The target is an ABC transporter ATP-binding protein from Lachnospiraceae.

Target sequence: MVEDLAATCNQLAIMHKGSFLYAGSMKNLAEEAQGKIWVCKVPDEEKAREVERKYRITSKQYVAGGLQLRVISEIQPELECMSVSATLEDAYIYFTNRYNK

Starting antibody Fv, with heavy chain (HC) and light chain (LC) each numbered sequentially: VH: QVQLVESGGGVAQPGRSLRLSCAASGFTSSGGIMHWVRQAPGKGLEWVAGISLYYSSIYYTDSVKGRFTISRDNSRSTLYLDINSLRAEDTAVYYCARRLPSRRYGNYYLWGLGTLVTVSS VL: DIQVTQSPSSLSAFVGDRVTITCRASQGIYNQLNWYQQKPGRAPKLLISSASRLQRGVPSRFTASGSGTHFTLTISSLQPEDFATYYCQQNYDFSVWAFGGGTKVDIK

Co-folded model of the target and the binder:
Amino acid sequence: MVEDLAATCNQLAIMHKGSFLYAGSMKNLAEEAQGKIWVCKVPDEEKAREVERKYRITSKQYVAGGLQLRVISEIQPELECMSVSATLEDAYIYFTNRYNK
Amino acid sequence: QVQLVESGGGVAQPGRSLRLSCAASGFTSSGGIMHWVRQAPGKGLEWVAGISLYYSSIYYTDSVKGRFTISRDNSRSTLYLDINSLRAEDTAVYYCARRLPSRRYGNYYLWGLGTLVTVSS
Amino acid sequence: DIQVTQSPSSLSAFVGDRVTITCRASQGIYNQLNWYQQKPGRAPKLLISSASRLQRGVPSRFTASGSGTHFTLTISSLQPEDFATYYCQQNYDFSVWAFGGGTKVDIK
């Protein structure tokens, strides 16, 4: 897990084991994840577990419309999904997930 | 070319039933959510019901549960709202709305022109 | 259920005035809030998606911002054609919508 985060006004650095994974603007970090974040509906926890096995999930929430999963994927998942803009947290997870391969 | 056209509104007595239709042209998909939204005279917008075309999941606002039924036909070109046990407070313009697919974030929503339901004795 | 509340419920302003409408969500909804304009006898028209994304054909005097639970719509210089009612709408739960109570804008 990447725990070394340094940030100032509009700049941040992400370090893992003494190496920079990212150093630059917060805007540029978020930009790298744009188009990669999806909010998806699933009917129940069983289906959610299937999705979690196939995709990286950054959050799971119950809402009145059912269970929603925030999914990182290069292409639209085969689910009832809406493409959403990336938050800084999404970008951080997307960026670190790429480097854990 | 994509259009939503509502029909089936009219004047009805309390306790009777009506079927509203929303015909979609120029677009068919196995996915997406379609919605019914109503607006009583002089009042705000109220979401009524939704149906997921992908999972066939159905959602209702609390005030209409047990009386309203949302459904679609097998062609998936027509959305229905069956309004049973009509009450005076169901008097409203009823709109259907649908999310249009987009390869970009920031989805579009298409609205029909609405159909008026008037419940009076 | 995600609720949104809108203020003020109505306002009157002169042409050229700056007006601001506020919408608050009952929980965090990221930027998943839409703004609609509705004129009498017409269907609602989407003005703003995703909290701040201006729809095509919407005048640049309309701006919007916010995230989380607090959102604003601003008209920088009110015009006669802006007479309408404005609604916010949460779209984080995209299966179960909720609309604000509306803000009626009267031009004097």
């Amino acid at each position: 897990m990447v725990e070394d985060l340094a940030a100032t006004c509009n700049q941040l650095a992400i370090m893992h084991k003494g190496s920079f994974l990212y150093a630059g603007s917060m805007k540029n970090l978020a930009e790298e994840a744009q188009g990669k974040i999806w909010v998806c509906k699933v009917p129940d926890e069983e289906k959610a577990r299937e999705v979690e096995r196939k995709y990286r999930i950054t959050s799971k929430q119950y809402v009145a419309g059912g269970l929603q999963l925030r999914v990182i994927s290069e292409i639209q998942p085969e689910l009832e999904c809406m493409s959403v803009s990336a938050t800084l947290e999404d970008a951080y997870i997307y960026f670190t997930n790429r480097y854990n391969k | 070319q994509v259009q939503l056209v509502e029909s089936g509104g009219g004047v009805a007595q309390p306790g009777r039933s009506l079927r509203l239709s929303c015909a979609a042209s120029g677009f068919t998909s196995s996915g997406g959510i379609m919605h019914w939204v109503r607006q009583a005279p002089g009042k705000g917008l109220e979401w009524v019901a939704g149906i997921s075309l992908y999972y066939s999941s159905i959602y209702y606002t609390d005030s209409v549960k047990g009386r309203f039924t949302i459904s679609r036909d097998n062609s998936r070109s027509t959305l229905y709202l069956d309004i049973n046990s009509l009450r005076a407070e169901d008097t409203a313009v009823y709109y259907c709305a649908r999310r249009l697919p987009s390869r970009r974030y920031g989805n579009y929503y298409l609205w029909g022109l609405g159909t008026l339901v008037t419940v009076s004795s | 259920d995600i609720q949104v509340t809108q203020s003020p419920s109505s306002l009157s302003a002169f042409v050229g005035d700056r007006v601001t409408i506020t919408c608050r969500a009952s929980q965090g909804i990221y930027n998943q809030l839409n703004w609609y304009q509705q004129k009498p006898g017409r269907a609602p028209k989407l003005l703003i998606s995703s909290a701040s994304r201006l729809q095509r054909g919407v005048p640049s005097r309309f701006t919007a911002s916010g995230s989380g639970t607090h959102f604003t719509l601003t008209i920088s210089s009110l015009q006669p054609e802006d007479f309408a009612t404005y609604y916010c709408q949460q779209n984080y739960d995209f299966s179960v919508w909720a609309f604000g109570g509306g803000t009626k804008v009267d031009i004097k």

All structures and binding effects here are computed, and confirming them would take experiments.

In silico, the mutant combining HC Y54I, LC N31M and LC F94L has about the same affinity as the starting design, which remains the current lead. HC I54 still lies against target L79 and E80 but loses the tyrosine's hydrogen bond to the E78 backbone, and LC M31 gives up a bond to target S85. LC L94 keeps much of the phenylalanine's packing, including target V39, K41, C81 and M82, which suggests that another hydrophobic side chain can serve here.

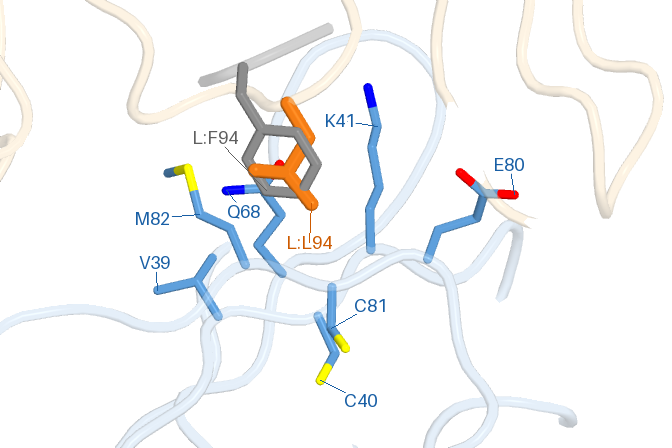
LC F94L is shown with the old side chain gray, the new one orange and target residues, including V39, K41 and M82, blue. Here and below, any dashes link polar atoms that lie close in one sampled model; the text follows the consensus of the predictions, so the two can differ.

Benchmarked against the current lead, the LC Q32P mutant ranks far lower for predicted binding. The glutamine only grazes target M82 and V84, and the mutant cannot be placed reliably on the target. So faint a contact hardly explains the drop; proline may instead distort the loop by restricting its backbone.

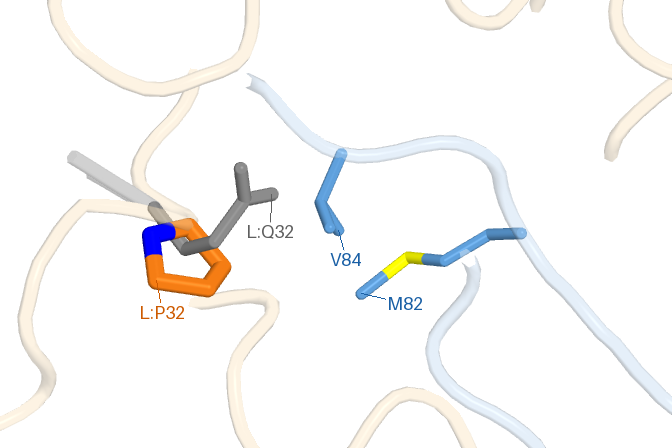
LC Q32P is shown beside target M82 and V84.

What HC R104K and LC Y92F produce together is tighter predicted binding, and this mutant becomes the current lead. LC F92 loses the hydroxyl's hydrogen bond to target Q61 but retains the ring packing against Q61 and V63 and the backbone bond to Q68. Where HC R104 only brushed target S83, K104 bonds to it through its own backbone. HC N107 also gains a bond to the target S83 backbone, while LC N31 loses its bond to target S85. A better-seated CDR-H3 may explain the gain, but neither replacement can be credited alone.

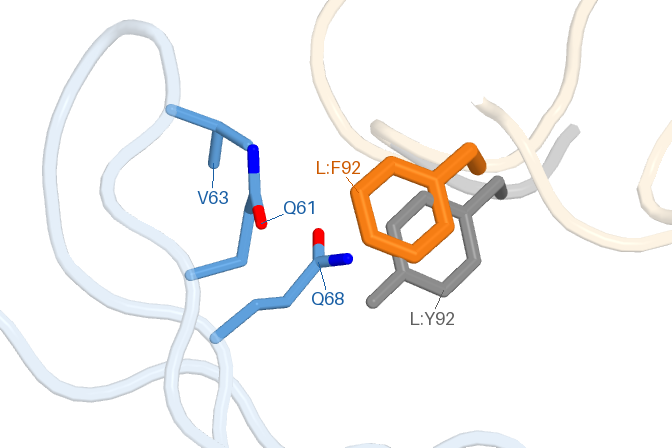
LC Y92F is shown with target Q61, V63 and Q68.

According to the calculations, combining HC Y54G, Y55S and N107Y appears to compromise binding severely. In the current lead, the two tyrosines bond to the target backbone at E78 and K41 and both rest against E80, while HC N107 contacts target M82 and S83. No dependable complex emerges for the mutant. Removing two large rings probably strips away packing, and the new tyrosine may crowd its site.

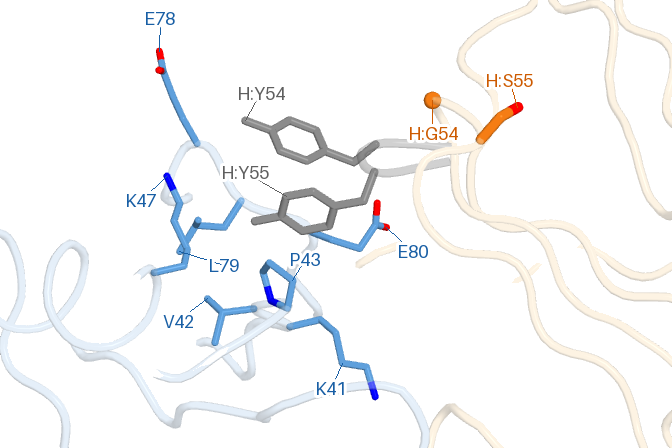
HC Y54G and Y55S are laid onto the earlier design's pose, near target K41, P43, E78 and E80.

Note that HC Y59D is expected to weaken the complex greatly. The tyrosine lies against target G65, where the lack of a side chain lets a flat ring approach the backbone. The mutant's binding geometry is uncertain, but a short, charged aspartate is likely a poor cover for that surface.

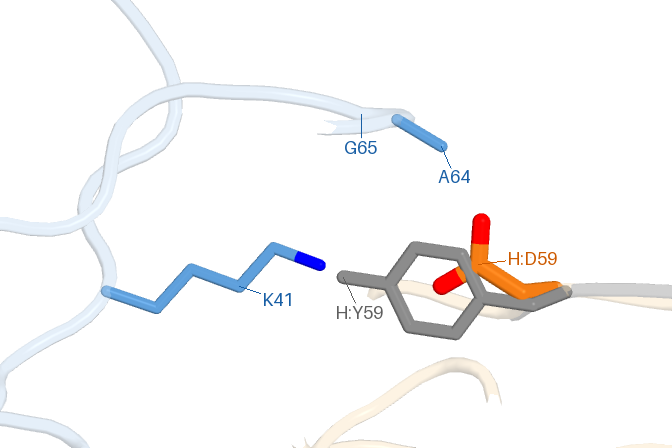
HC Y59D is shown near target K41, A64 and G65.

Should HC S56G be adopted, the target is predicted to be held more tightly, so this replacement is carried forward. Neither serine nor glycine makes a lasting target contact. Elsewhere, LC Y30 gains packing against target R70, while HC G32 and Y54 lose backbone bonds to target E80. These shifts do not clearly explain the gain, though glycine may let CDR-H2 turn with less strain.

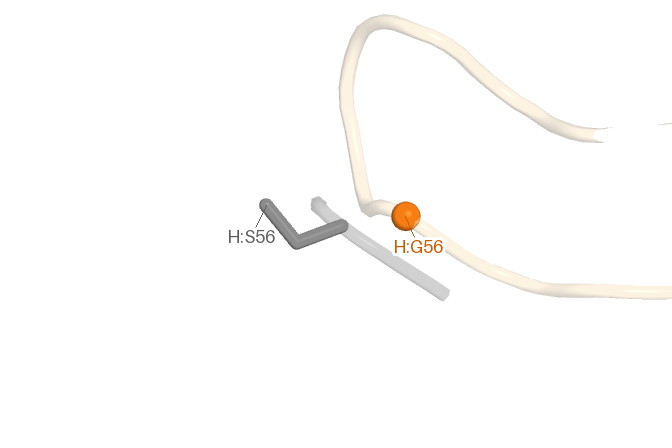
HC S56G is shown with no target residue close enough to draw.

In silico, the LC F94E mutant's affinity falls far below that of the current lead. The phenylalanine nestles among target V39, K41, E80, C81 and M82, and with glutamate there is no trustworthy placement. Burying a negative charge against nonpolar groups, close to the acidic target E80, probably costs more than pairing with K41 could repay.

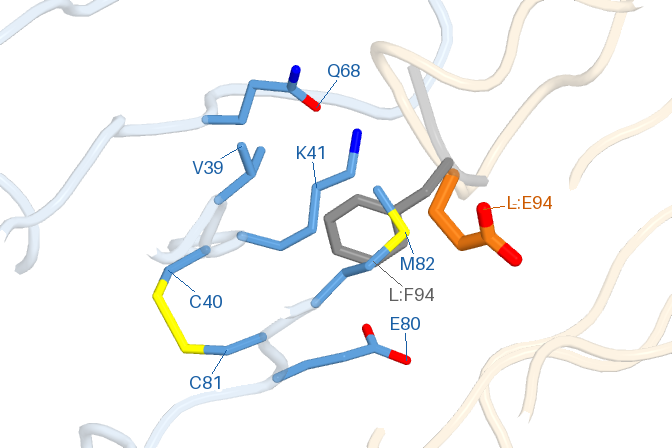
LC F94E is laid onto the earlier design's pose, among target V39, K41, E80 and M82.

Set against the current lead, the mutant with HC I33G, HC I58K and LC N31H ranks higher for predicted binding, and all three replacements are kept. HC G33 gives up the isoleucine's packing against target E80, and HC position 58 has no persistent target contact before or after. LC H31 skims target S85, as the asparagine did, and now T87 too. The contacts reveal neither why this helps nor which replacement is responsible.

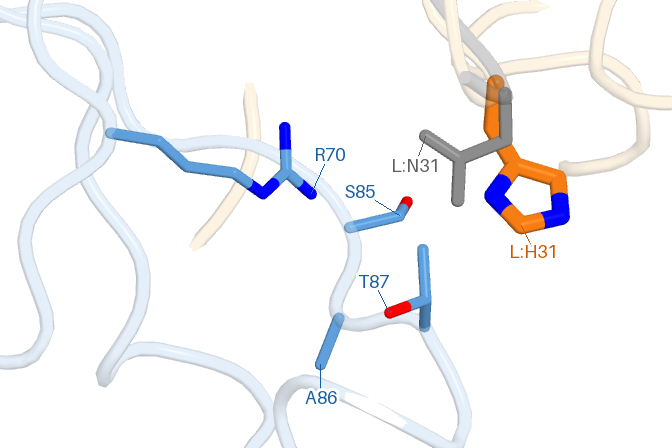
LC N31H is shown near target R70, S85 and T87.

What HC Y55H, HC Y105Q and LC H31N produce is weaker modelled binding. HC H55 still engages target E80 but loses the tyrosine's packing against K41 and its bond to that residue's backbone. HC Y105, which in the current lead rests on target Q34 and G35, becomes a glutamine that scarcely reaches E31 and S85. LC position 31 keeps the same faint contacts. The lost reach and surface of the tyrosines plausibly account for the decline.

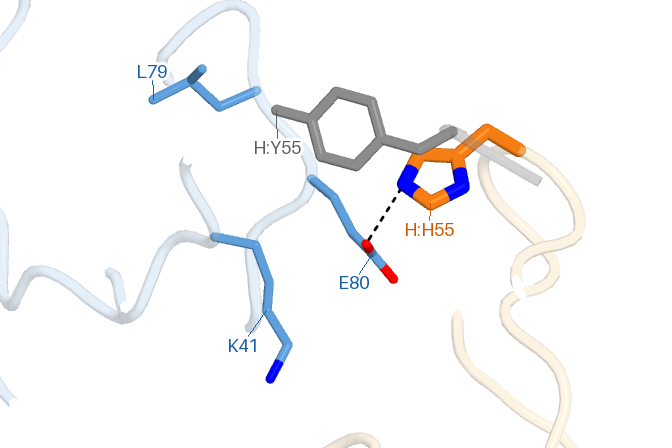
HC Y55H is shown with target K41, L79 and E80.

Going by the predictions, HC Y59R with LC Y30L and F94Y appears to impair binding badly. All three alter aromatic contacts: HC Y59 on target G65, LC Y30 on target R70 and T87, and LC F94 on the patch around target V39 and M82. The mutant finds no convincing orientation. A hydroxyl may fit poorly in that patch, but losing either of the other rings could matter as much.

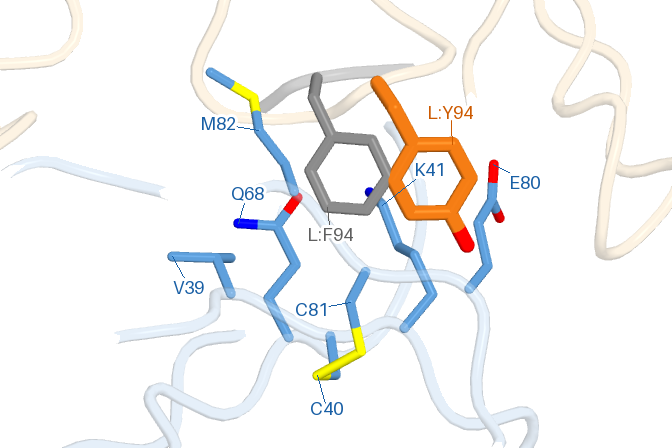
LC F94Y is laid onto the earlier design's pose, among target V39, K41, C81 and M82.

Note that HC R99Y together with HC Y105D is expected to weaken the complex. HC Y99 preserves packing against target M82 but loses the arginine's hydrogen bond to the C81 backbone, and HC D105 no longer holds target Q34 and G35. HC Y54 and Y55 pick up some packing, apparently too little to offset these losses in CDR-H3.

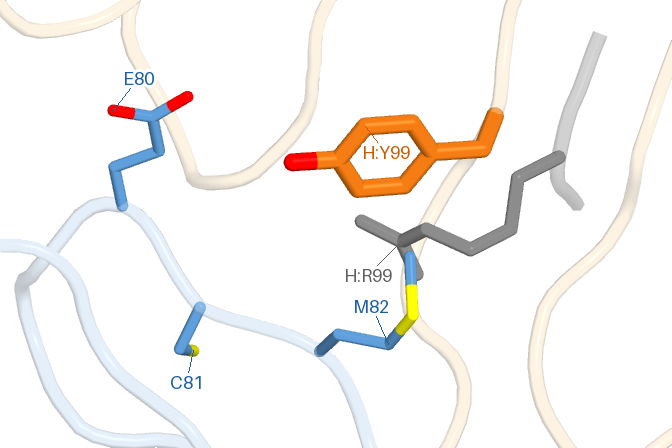
HC R99Y is shown with target E80, C81 and M82.

Should HC G33L and LC F92Y be adopted, the target is expected to be held far more weakly. LC Y92 regains its hydrogen bond to target Q61, and HC L33 makes a glancing contact with target E80 that glycine lacked. Meanwhile, HC N107 loses its bond to the target S83 backbone, and HC Y55 trades packing on target K41 for P43. These indirect changes may contribute, and they show why a restored hydrogen bond must be weighed against the whole interface.

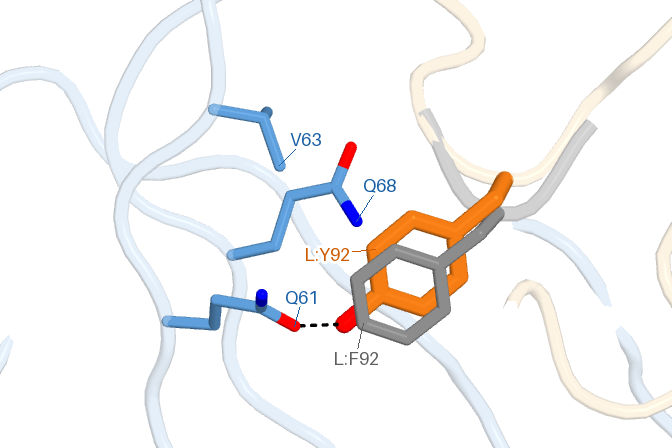
LC F92Y is shown with target Q61, V63 and Q68.

In silico, the mutant carrying HC S52A and G106E declines steeply in affinity relative to the current lead. Alanine still touches target E80 but lacks the hydroxyl that bonded to it, and HC E106 loses the glycine's marginal contact with target S83. HC Y55 also lets go of target K41, although the HC L53 and Y54 backbones gain bonds to target E80. The cause could be the missing hydroxyl, a CDR-H3 shape that needs glycine, or both.

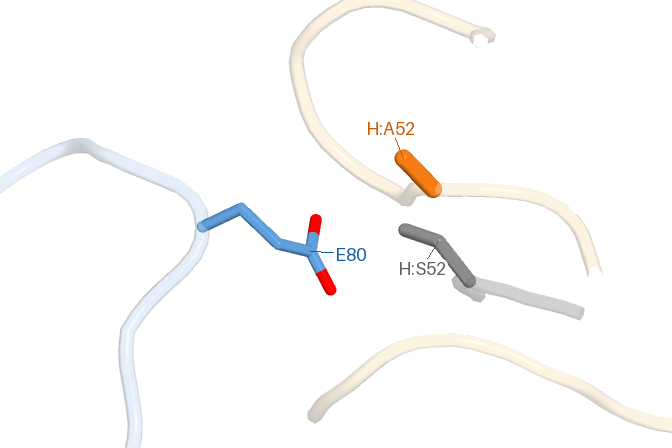
HC S52A is shown beside target E80.

Compared with the current lead, the mutant with HC Y55F, HC S57D and LC F92Y ranks much lower for computed binding. Its placement is too uncertain to read new contacts. HC Y55 bonds to the target backbone at K41 and E80, and phenylalanine has no hydroxyl to offer. HC S57 has no stable contact, but aspartate adds negative charge to a loop facing acidic target residues. Either could hurt, as could the hydroxyl returned to LC position 92, near target Q61.

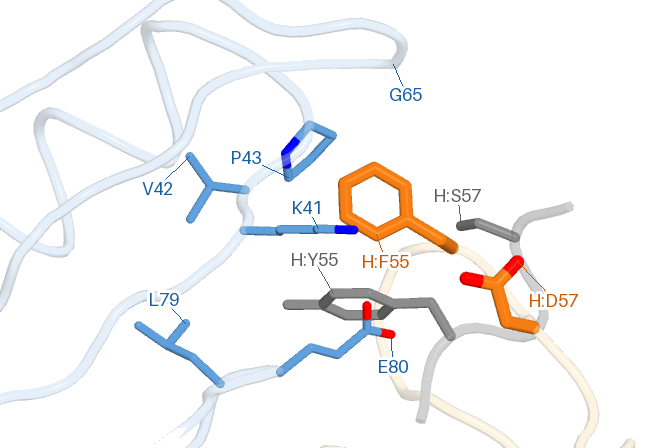
HC Y55F and S57D are shown near target K41, P43, G65 and E80.

What LC D93N and V96P produce is far weaker predicted binding. LC D93 forms a salt bridge with target K41 and bonds to the backbone of A64 and G65, while LC V96 leans on target A64. The mutant yields no reliable complex. Asparagine removes the salt bridge's negative charge and proline may reshape CDR-L3, but their effects cannot be separated.

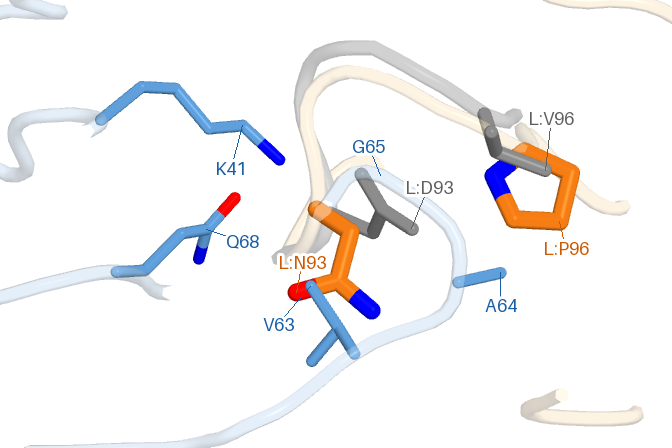
LC D93N and V96P are laid onto the earlier design's pose, near target K41, V63, A64 and G65.

The best design overall carries HC I33G, S56G, I58K and R104K with LC N31H and Y92F. Its predicted binding is far better than the starting design's, and its interface is modelled with confidence.

Final sequence: VH: QVQLVESGGGVAQPGRSLRLSCAASGFTSSGGGMHWVRQAPGKGLEWVAGISLYYGSKYYTDSVKGRFTISRDNSRSTLYLDINSLRAEDTAVYYCARRLPSRKYGNYYLWGLGTLVTVSS VL: DIQVTQSPSSLSAFVGDRVTITCRASQGIYHQLNWYQQKPGRAPKLLISSASRLQRGVPSRFTASGSGTHFTLTISSLQPEDFATYYCQQNFDFSVWAFGGGTKVDIK

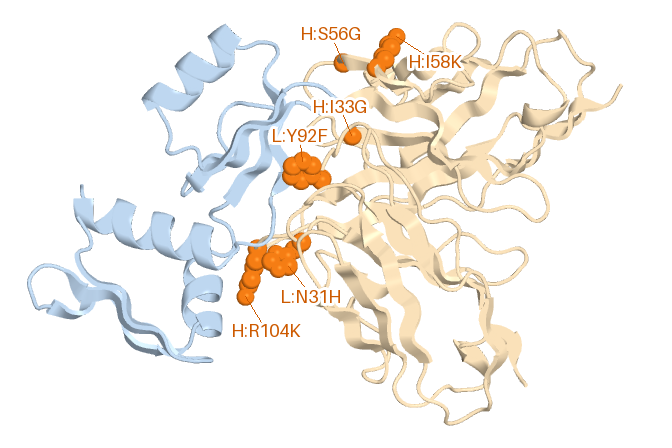
The whole final complex is shown with the target pale blue, the binder pale orange and side chains that differ from the start as orange spheres.

Against this target, the predictions favor a CDR-L3 that combines nonpolar packing with a well-placed charge. LC F92 covers target Q61 and V63, LC D93 pairs with target K41, and LC F94 fills the patch around target V39, C81 and M82, where leucine also seems tolerable.

On the heavy chain, they favor hydrogen-bond donors and broad rings: HC S52 for target E80, HC Y54 and Y55 for the target backbone at E78, E80 and K41, and HC R99 and N107 for the target backbone at C81 and S83. HC Y59 covers target G65, and HC Y105 covers target Q34 and G35. Apart from HC Y59, these preferences are inferred from mutants with several replacements.

The predicted gains leave this core largely intact and mostly involve positions with little direct contact, with glycine at HC 56 the only gain isolated to a single replacement. The predictions argue against acidic side chains at LC 94 or HC 59 and proline at LC 32 and, less directly, against shrinking the CDR-H2 tyrosines, removing the hydroxyls of HC S52 and Y55, or neutralizing LC D93.